Design review of a minibinder against ribosomal protein uS15

The target is bacterial uS15, a protein of the small ribosomal subunit. Its sequence is: MSQTAQLIKPVQRHANDTGSPESQVAILTSRITQTSAHCEANPNDNHSRRGLIGMVNRRNKLLKYLKASSQERYEALIKKLGLRK

The starting design, a minibinder of 75 residues, is: SQQDKDNFFELFAALKGMAEMIKERGAAEEDLRHIREQLAKIEALKAAGEYRAAAQLTIRTVHFIFIRVLLPNNQ

Modelled complex:
């Protein structure tokens, strides 16, 4: 596993990042919702908590990137994901 | 642990950014008040060095935002 993963590391990085920032944020939002509920119910699961922290941080980085790249796309995504009633 | 401390600081910064974003987008005042109260409690736990407890409250506040403030389904 580890040696094979090292050999294909560059391909995985590029091949697995085919989604738009919007799509990645949407996927992370769903995963964060599920994982945060799990972490709340299972305060001793440090592994899941570290995963949650990583996902929230990644989501925030993507949003920051999108805002810097296109305010218009950022605004549209925020409305779609959250306060859009 | 030191990893728990480092992870908490990153998550807390992310939560503060989320709180600012939803405030700018006009979230309900009741929800904003709740978030502000949690942020103040998290700050107190951080100042007391209670990083595990601070992280737990940060997680609960993130969950509150995703359940109560962010609506994943739009009609």
């Amino acid at each position: 596993m580890s040696q094979t993963a090292q050999l294909i590391k560059p391909v995985q990085r590029h091949a697995n990042d085919t989604g738009s920032p919007e799509s990645q944020v949407a996927i992370l939002t769903s995963r964060i919702t599920q994982t945060s509920a799990h972490c709340e119910a299972n305060p001793n699961d440090n592994h899941s908590r570290r995963g949650l922290i990583g996902m929230v941080n990644r989501r925030n980085k993507l949003l920051k990137y999108l805002k810097a790249s296109s305010q218009e796309r950022y605004e549209a995504l925020i409305k779609k994901l959250g306060l859009r009633k | 642990s030191q990893q728990d401390k480092d992870n908490f600081f990153e998550l807390f910064a992310a939560l503060k950014g989320m709180a600012e974003m939803i405030k700018e987008r006009g979230a309900a005042e009741e929800d904003l008040r709740h978030i502000r109260e949690q942020l103040a409690k998290i700050e107190a736990l951080k100042a007391a060095g209670e990083y595990r407890a601070a992280a737990q409250l940060t997680i609960r506040t993130v969950h509150f935002i995703f359940i109560r403030v962010l609506l994943p389904n739009n009609q």

The site on the target is mostly helical, with hydrophobic residues such as I32, L52, I53 and V56 among charged ones such as E40 and R49. It extends through L81 into the C-terminal tail, G82 to K85. All structures and binding effects described here are computed predictions, and none has been measured.

The first step, L71→N in the loop after binder helix 3, makes predicted binding much stronger. The leucine only grazes target L81, and the asparagine has no lasting contact. Elsewhere, binder R25 gains hydrogen bonds to the backbone of target I78 and G82, and binder A28 forms a backbone hydrogen bond with target R84. The benefit may therefore be indirect, through a better fit against the tail. This variant becomes the current lead.

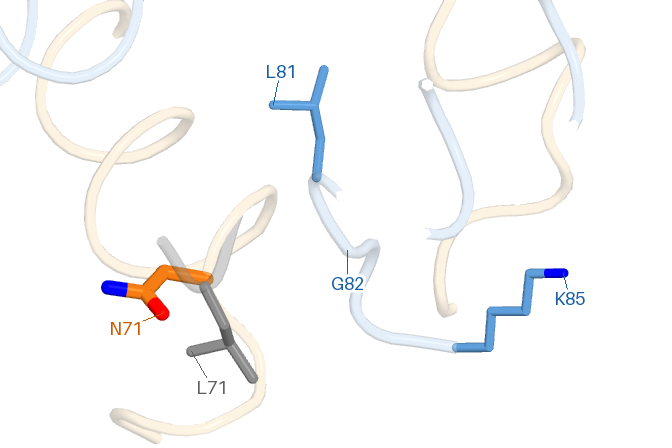
L71→N with target L81, G82 and K85, showing the old side chain in gray, the new one in orange and target residues in blue. In every panel, a dashed line is a polar contact in that particular model; only those that persist from model to model count as bonds in the text.

With L70→I in the same loop, predicted affinity falls sharply. The leucine brushes target R59 and L81 to L83, whereas the isoleucine settles against L83. Binder R25, A27 and A28 lose contacts with the tail, suggesting that the β-branched side chain shifts it unfavorably in this background. The replacement is set aside.

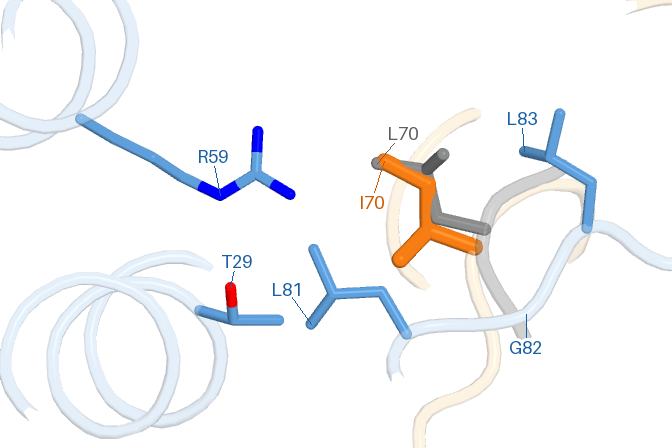
L70→I with target T29, R59 and L81 to L83.

Combining M18→G in helix 1, Q56→R in helix 3 and L70→H is expected to reduce affinity greatly. Beforehand, binder Q56 hydrogen-bonds to the backbone of target E40 and rests on P43, while binder M18 and L70 make only light contact. The variant cannot be placed reliably on the target, so contacts cannot explain the loss or assign it to one replacement. The current lead stands.

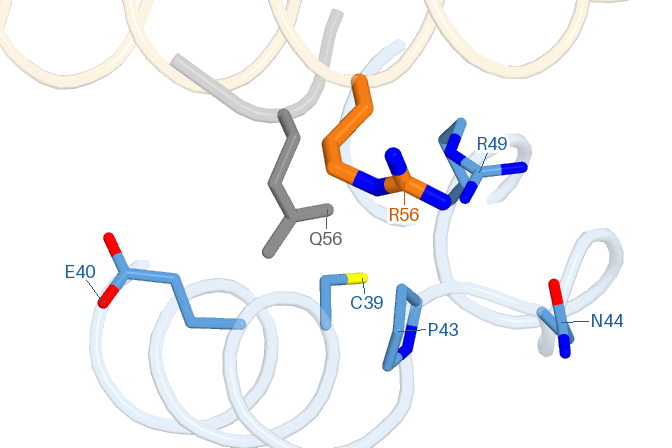
Q56→R with target C39, E40, P43, N44 and R49.

Predicted binding is much weaker after L11→Y in helix 1. The leucine lies against target L52 and I53, but the tyrosine keeps only I53. Despite some new contacts elsewhere, binder N7 leaves target I53 and binder R25 loses its hydrogen bonds to the target backbone. A larger, polar-tipped ring probably fits this aliphatic patch poorly, and leucine stays.

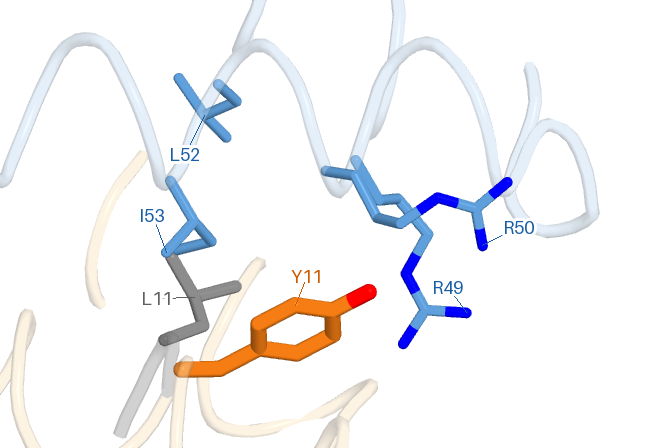
L11→Y with target R49, R50, L52 and I53.

The next step is D31→Q in helix 2, and predicted affinity falls steeply. The aspartate forms a salt bridge with target R84, while the neutral glutamine finds no steady partner. Binder R25 and A27 also lose contacts in and near the tail, so the charge pair may help hold that region in place. Aspartate is retained.

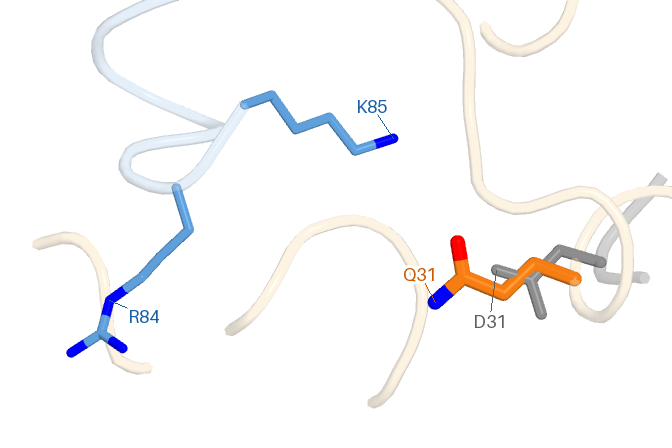
D31→Q with target R84 and K85.

G26→L, in the loop after helix 1, is expected to reduce affinity substantially. The leucine leans on target K85, which the glycine only skims, and binder E10 gains a salt bridge with target R50. However, binder N7, R25 and A27 lose contacts with target I53, G82 and L83, respectively. The turn may need the backbone freedom of glycine, which is kept.

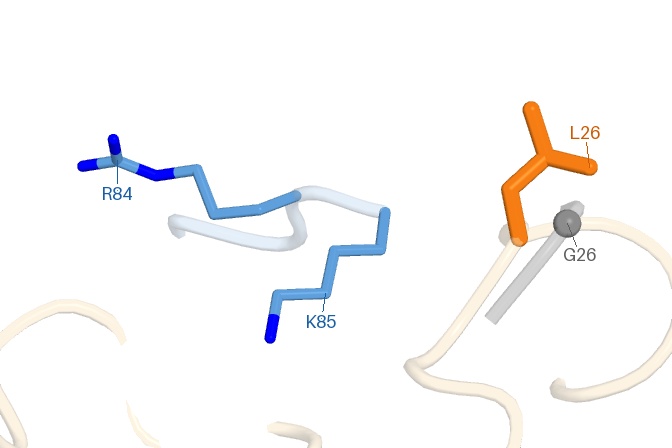
G26→L with target R84 and K85.

Predicted affinity rises with A55→L in helix 3. The alanine hardly reaches target R49, whereas the leucine packs against it, plausibly covering the nonpolar stem of the arginine. Binder L11 and H63 gain contacts with target V56 and E40, respectively, although binder Q56 lets go of target E40 and P43. The current lead now carries L55 and N71.

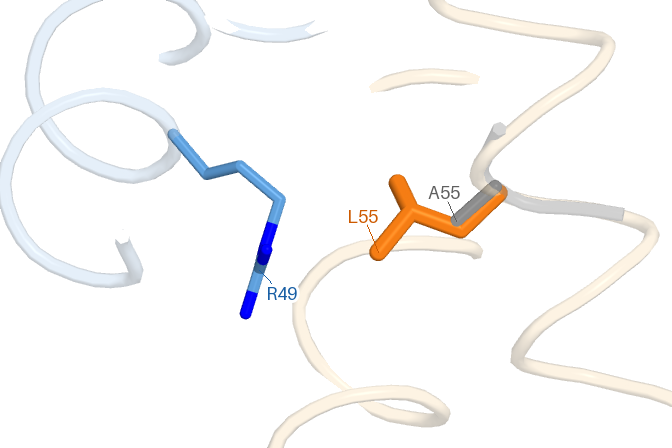
A55→L with target R49.

Together, A14→N in helix 1, R52→Y in helix 3 and P72→I in the C-terminal loop make predicted binding weaker. The asparagine contacts target V56 and hydrogen-bonds to N60, already a partner of the alanine backbone. The tyrosine bonds to the backbone of target P43 in place of N44, and the isoleucine brushes target T29 and T33. Binder A27 and A28 lose tail contacts, which may outweigh these additions, but no single replacement can be blamed. None is carried forward.

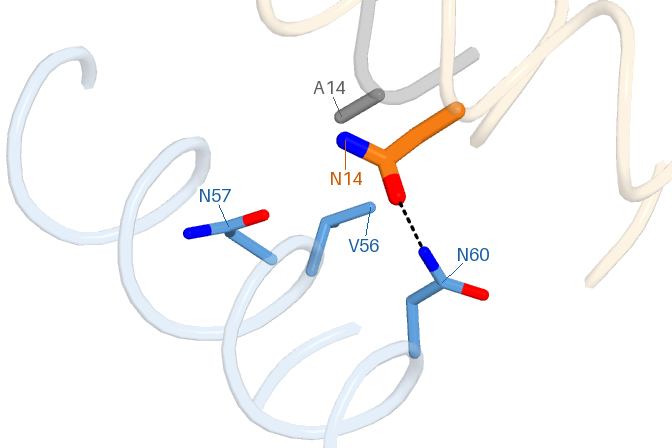
A14→N with target V56, N57 and N60.

A28→L, in the loop after helix 1, leaves predicted affinity about the same. The alanine's backbone hydrogen bond with target R84 gives way to side-chain packing on R84, and contact with target K85 persists. Binder R68 gains a backbone hydrogen bond to target R84, so the changes may offset each other. The current lead keeps alanine.

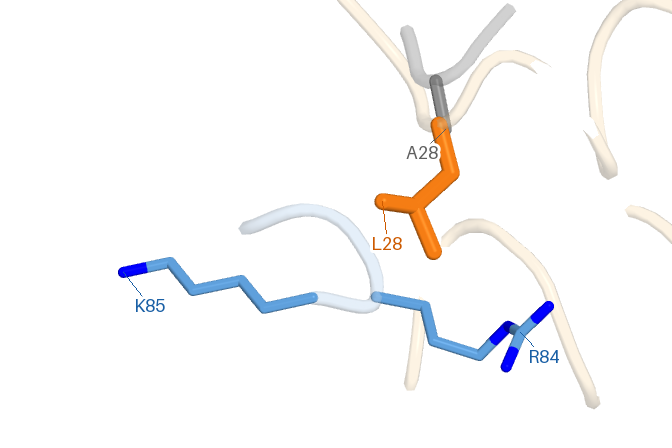
A28→L with target R84 and K85.

Predicted binding is far weaker when E24→K in helix 1, A27→R in the following loop and L55→F in helix 3 come together. The lysine turns a salt bridge with target K67 into a close pairing of like charges, and the arginine loses the alanine's contact with target L83. The phenylalanine still meets target R49 and adds I53. Repulsion and a loosened tail are plausible causes, though neither is isolated. All three are dropped.

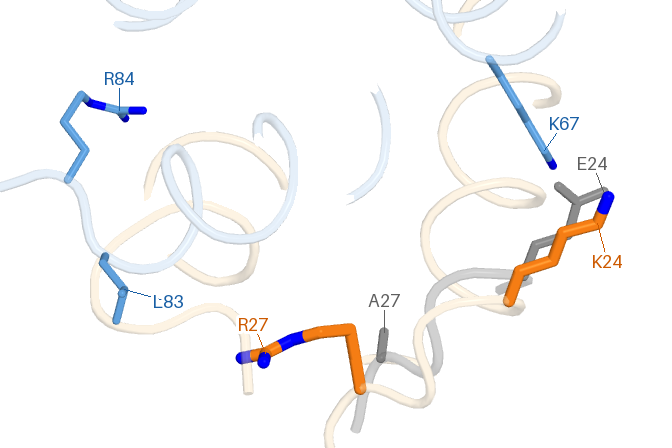
A27→R and E24→K with target K67, L83 and R84.

The step combining R25→A in helix 1, R68→T in helix 3 and L70→I is expected to enhance affinity. The alanine gives up the arginine's packing on target I78 and L83 and its hydrogen bond to G82. The threonine removes a positive charge from beside target R84. The isoleucine now sits on target L81, and binder N71 and N74 gain hydrogen bonds to the backbone of target L81 and G82, respectively. Since L70→I alone is unfavorable in an earlier background, its effect appears to depend on its surroundings. Relief of repulsion may contribute, but the credit belongs to the set, which joins the current lead.

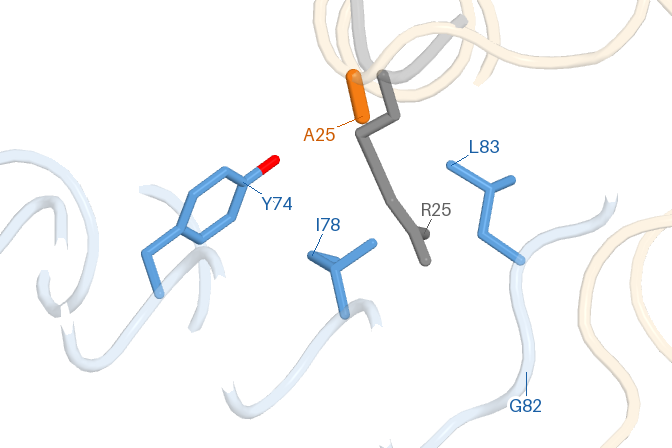
R25→A with target Y74, I78, G82 and L83.

After A27→L in the loop following helix 1, predicted affinity falls a long way. The alanine lightly touches target L83 to K85, but the leucine holds no steady contact, and neighboring binder A28 loses its grip on target R84 and K85. As with arginine here, a larger side chain seems to keep the loop from seating against the tail. Alanine remains.

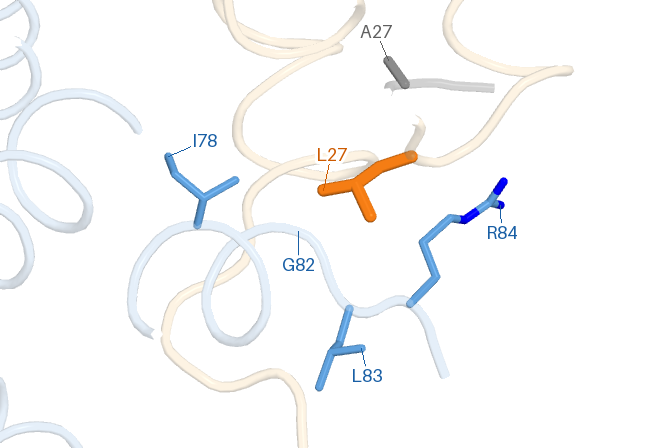
A27→L with target I78, G82, L83 and R84.

N71→A in the C-terminal loop makes little difference to predicted binding. The backbone hydrogen bond with target G82 survives, while the one with L81 is lost. This position works through its main chain, so the earlier gain may owe more to removing leucine than to adding an amide. The current lead keeps asparagine.

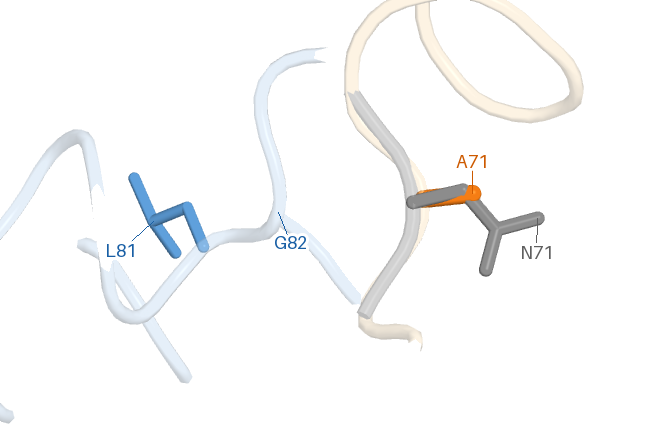
N71→A with target L81 and G82.

Making A14→L, D31→E and I70→L at once is expected to reduce affinity. Binder L14 adds target I53 and N57 to the alanine's contacts. The glutamate, despite keeping the charge, loses the salt bridge with target R84, and binder L70 only grazes target L81. Binder A28 also detaches from the tail. Losses there may outweigh the extra helical packing, although the three effects cannot be separated. The set is not adopted.

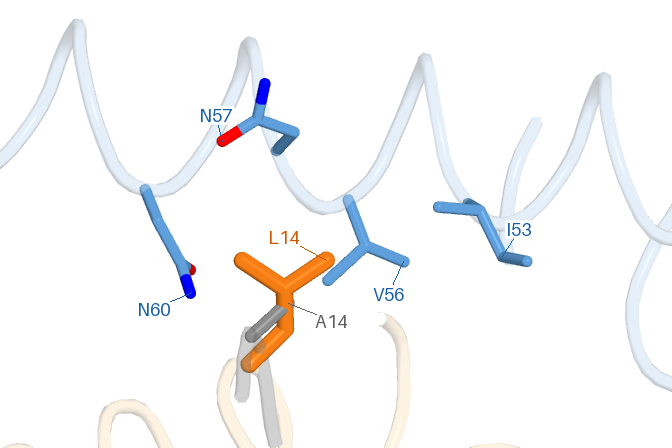
A14→L with target I53, V56, N57 and N60.

Predicted affinity is essentially unchanged by the loop replacement A28→G. The glycine loses the packing on target K85 but preserves the backbone hydrogen bond with R84, suggesting that the methyl group contributes little. The current lead is unaltered.

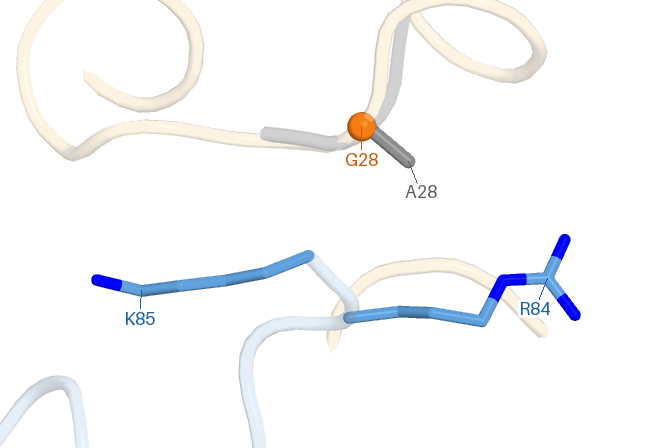
A28→G with target R84 and K85.

With D31→W in helix 2, predicted binding is weaker. The salt bridge with target R84 becomes a glancing contact, and binder A28 loses its hold on target R84 and K85. Aromatic bulk appears to be a poor substitute for a well-placed carboxylate, and aspartate stays.

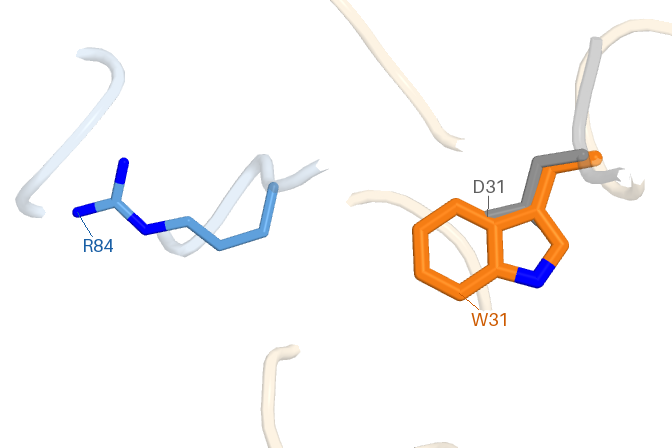
D31→W with target R84.

The best design in the series carries R25→A, A55→L, R68→T, L70→I and L71→N, and its predicted binding is much stronger than that of the starting design. Its sequence is: SQQDKDNFFELFAALKGMAEMIKEAGAAEEDLRHIREQLAKIEALKAAGEYRAALQLTIRTVHFIFITVINPNNQ

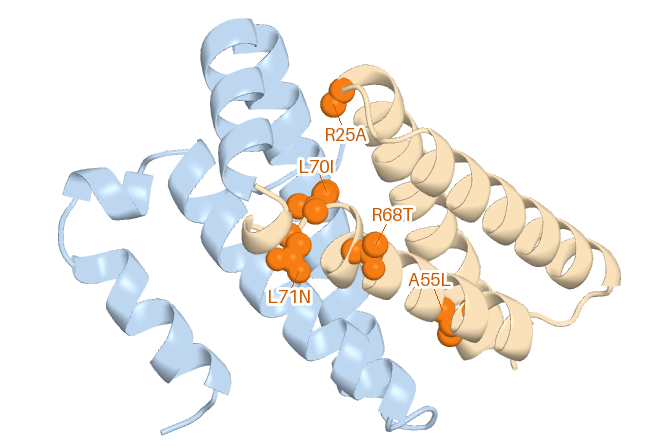
The whole final complex, with the target in pale blue, the binder in pale orange and side chains that differ from the start as orange spheres.

The predictions favor a binder that covers the target's helices and also secures its tail. On the helices, binder L11 and A14 meet target I53 and V56, and binder L55 and I59 cover target R49. Leucine is preferred to tyrosine at binder position 11 and to alanine at 55. Binder H63 hydrogen-bonds to target S36, and binder F66 rests on target T29, I32, T33 and R59, though neither is varied. Binder D4, E24 and R60 supply opposite charges for target R49, K67 and E40, respectively.

At the tail, the predictions favor aspartate at binder position 31 to pair with target R84, small residues at binder positions 26 and 27, and backbone hydrogen bonds to target L81, G82 and R84. Binder A25, T68 and I70 are supported only as a group. Binder position 28 tolerates glycine, alanine or leucine, and position 71 accepts asparagine or alanine. The features to avoid are bulk at binder positions 26 and 27, leucine at 71, loss of the aspartate at 31 and, more tentatively, positive charge facing target K67 or R84.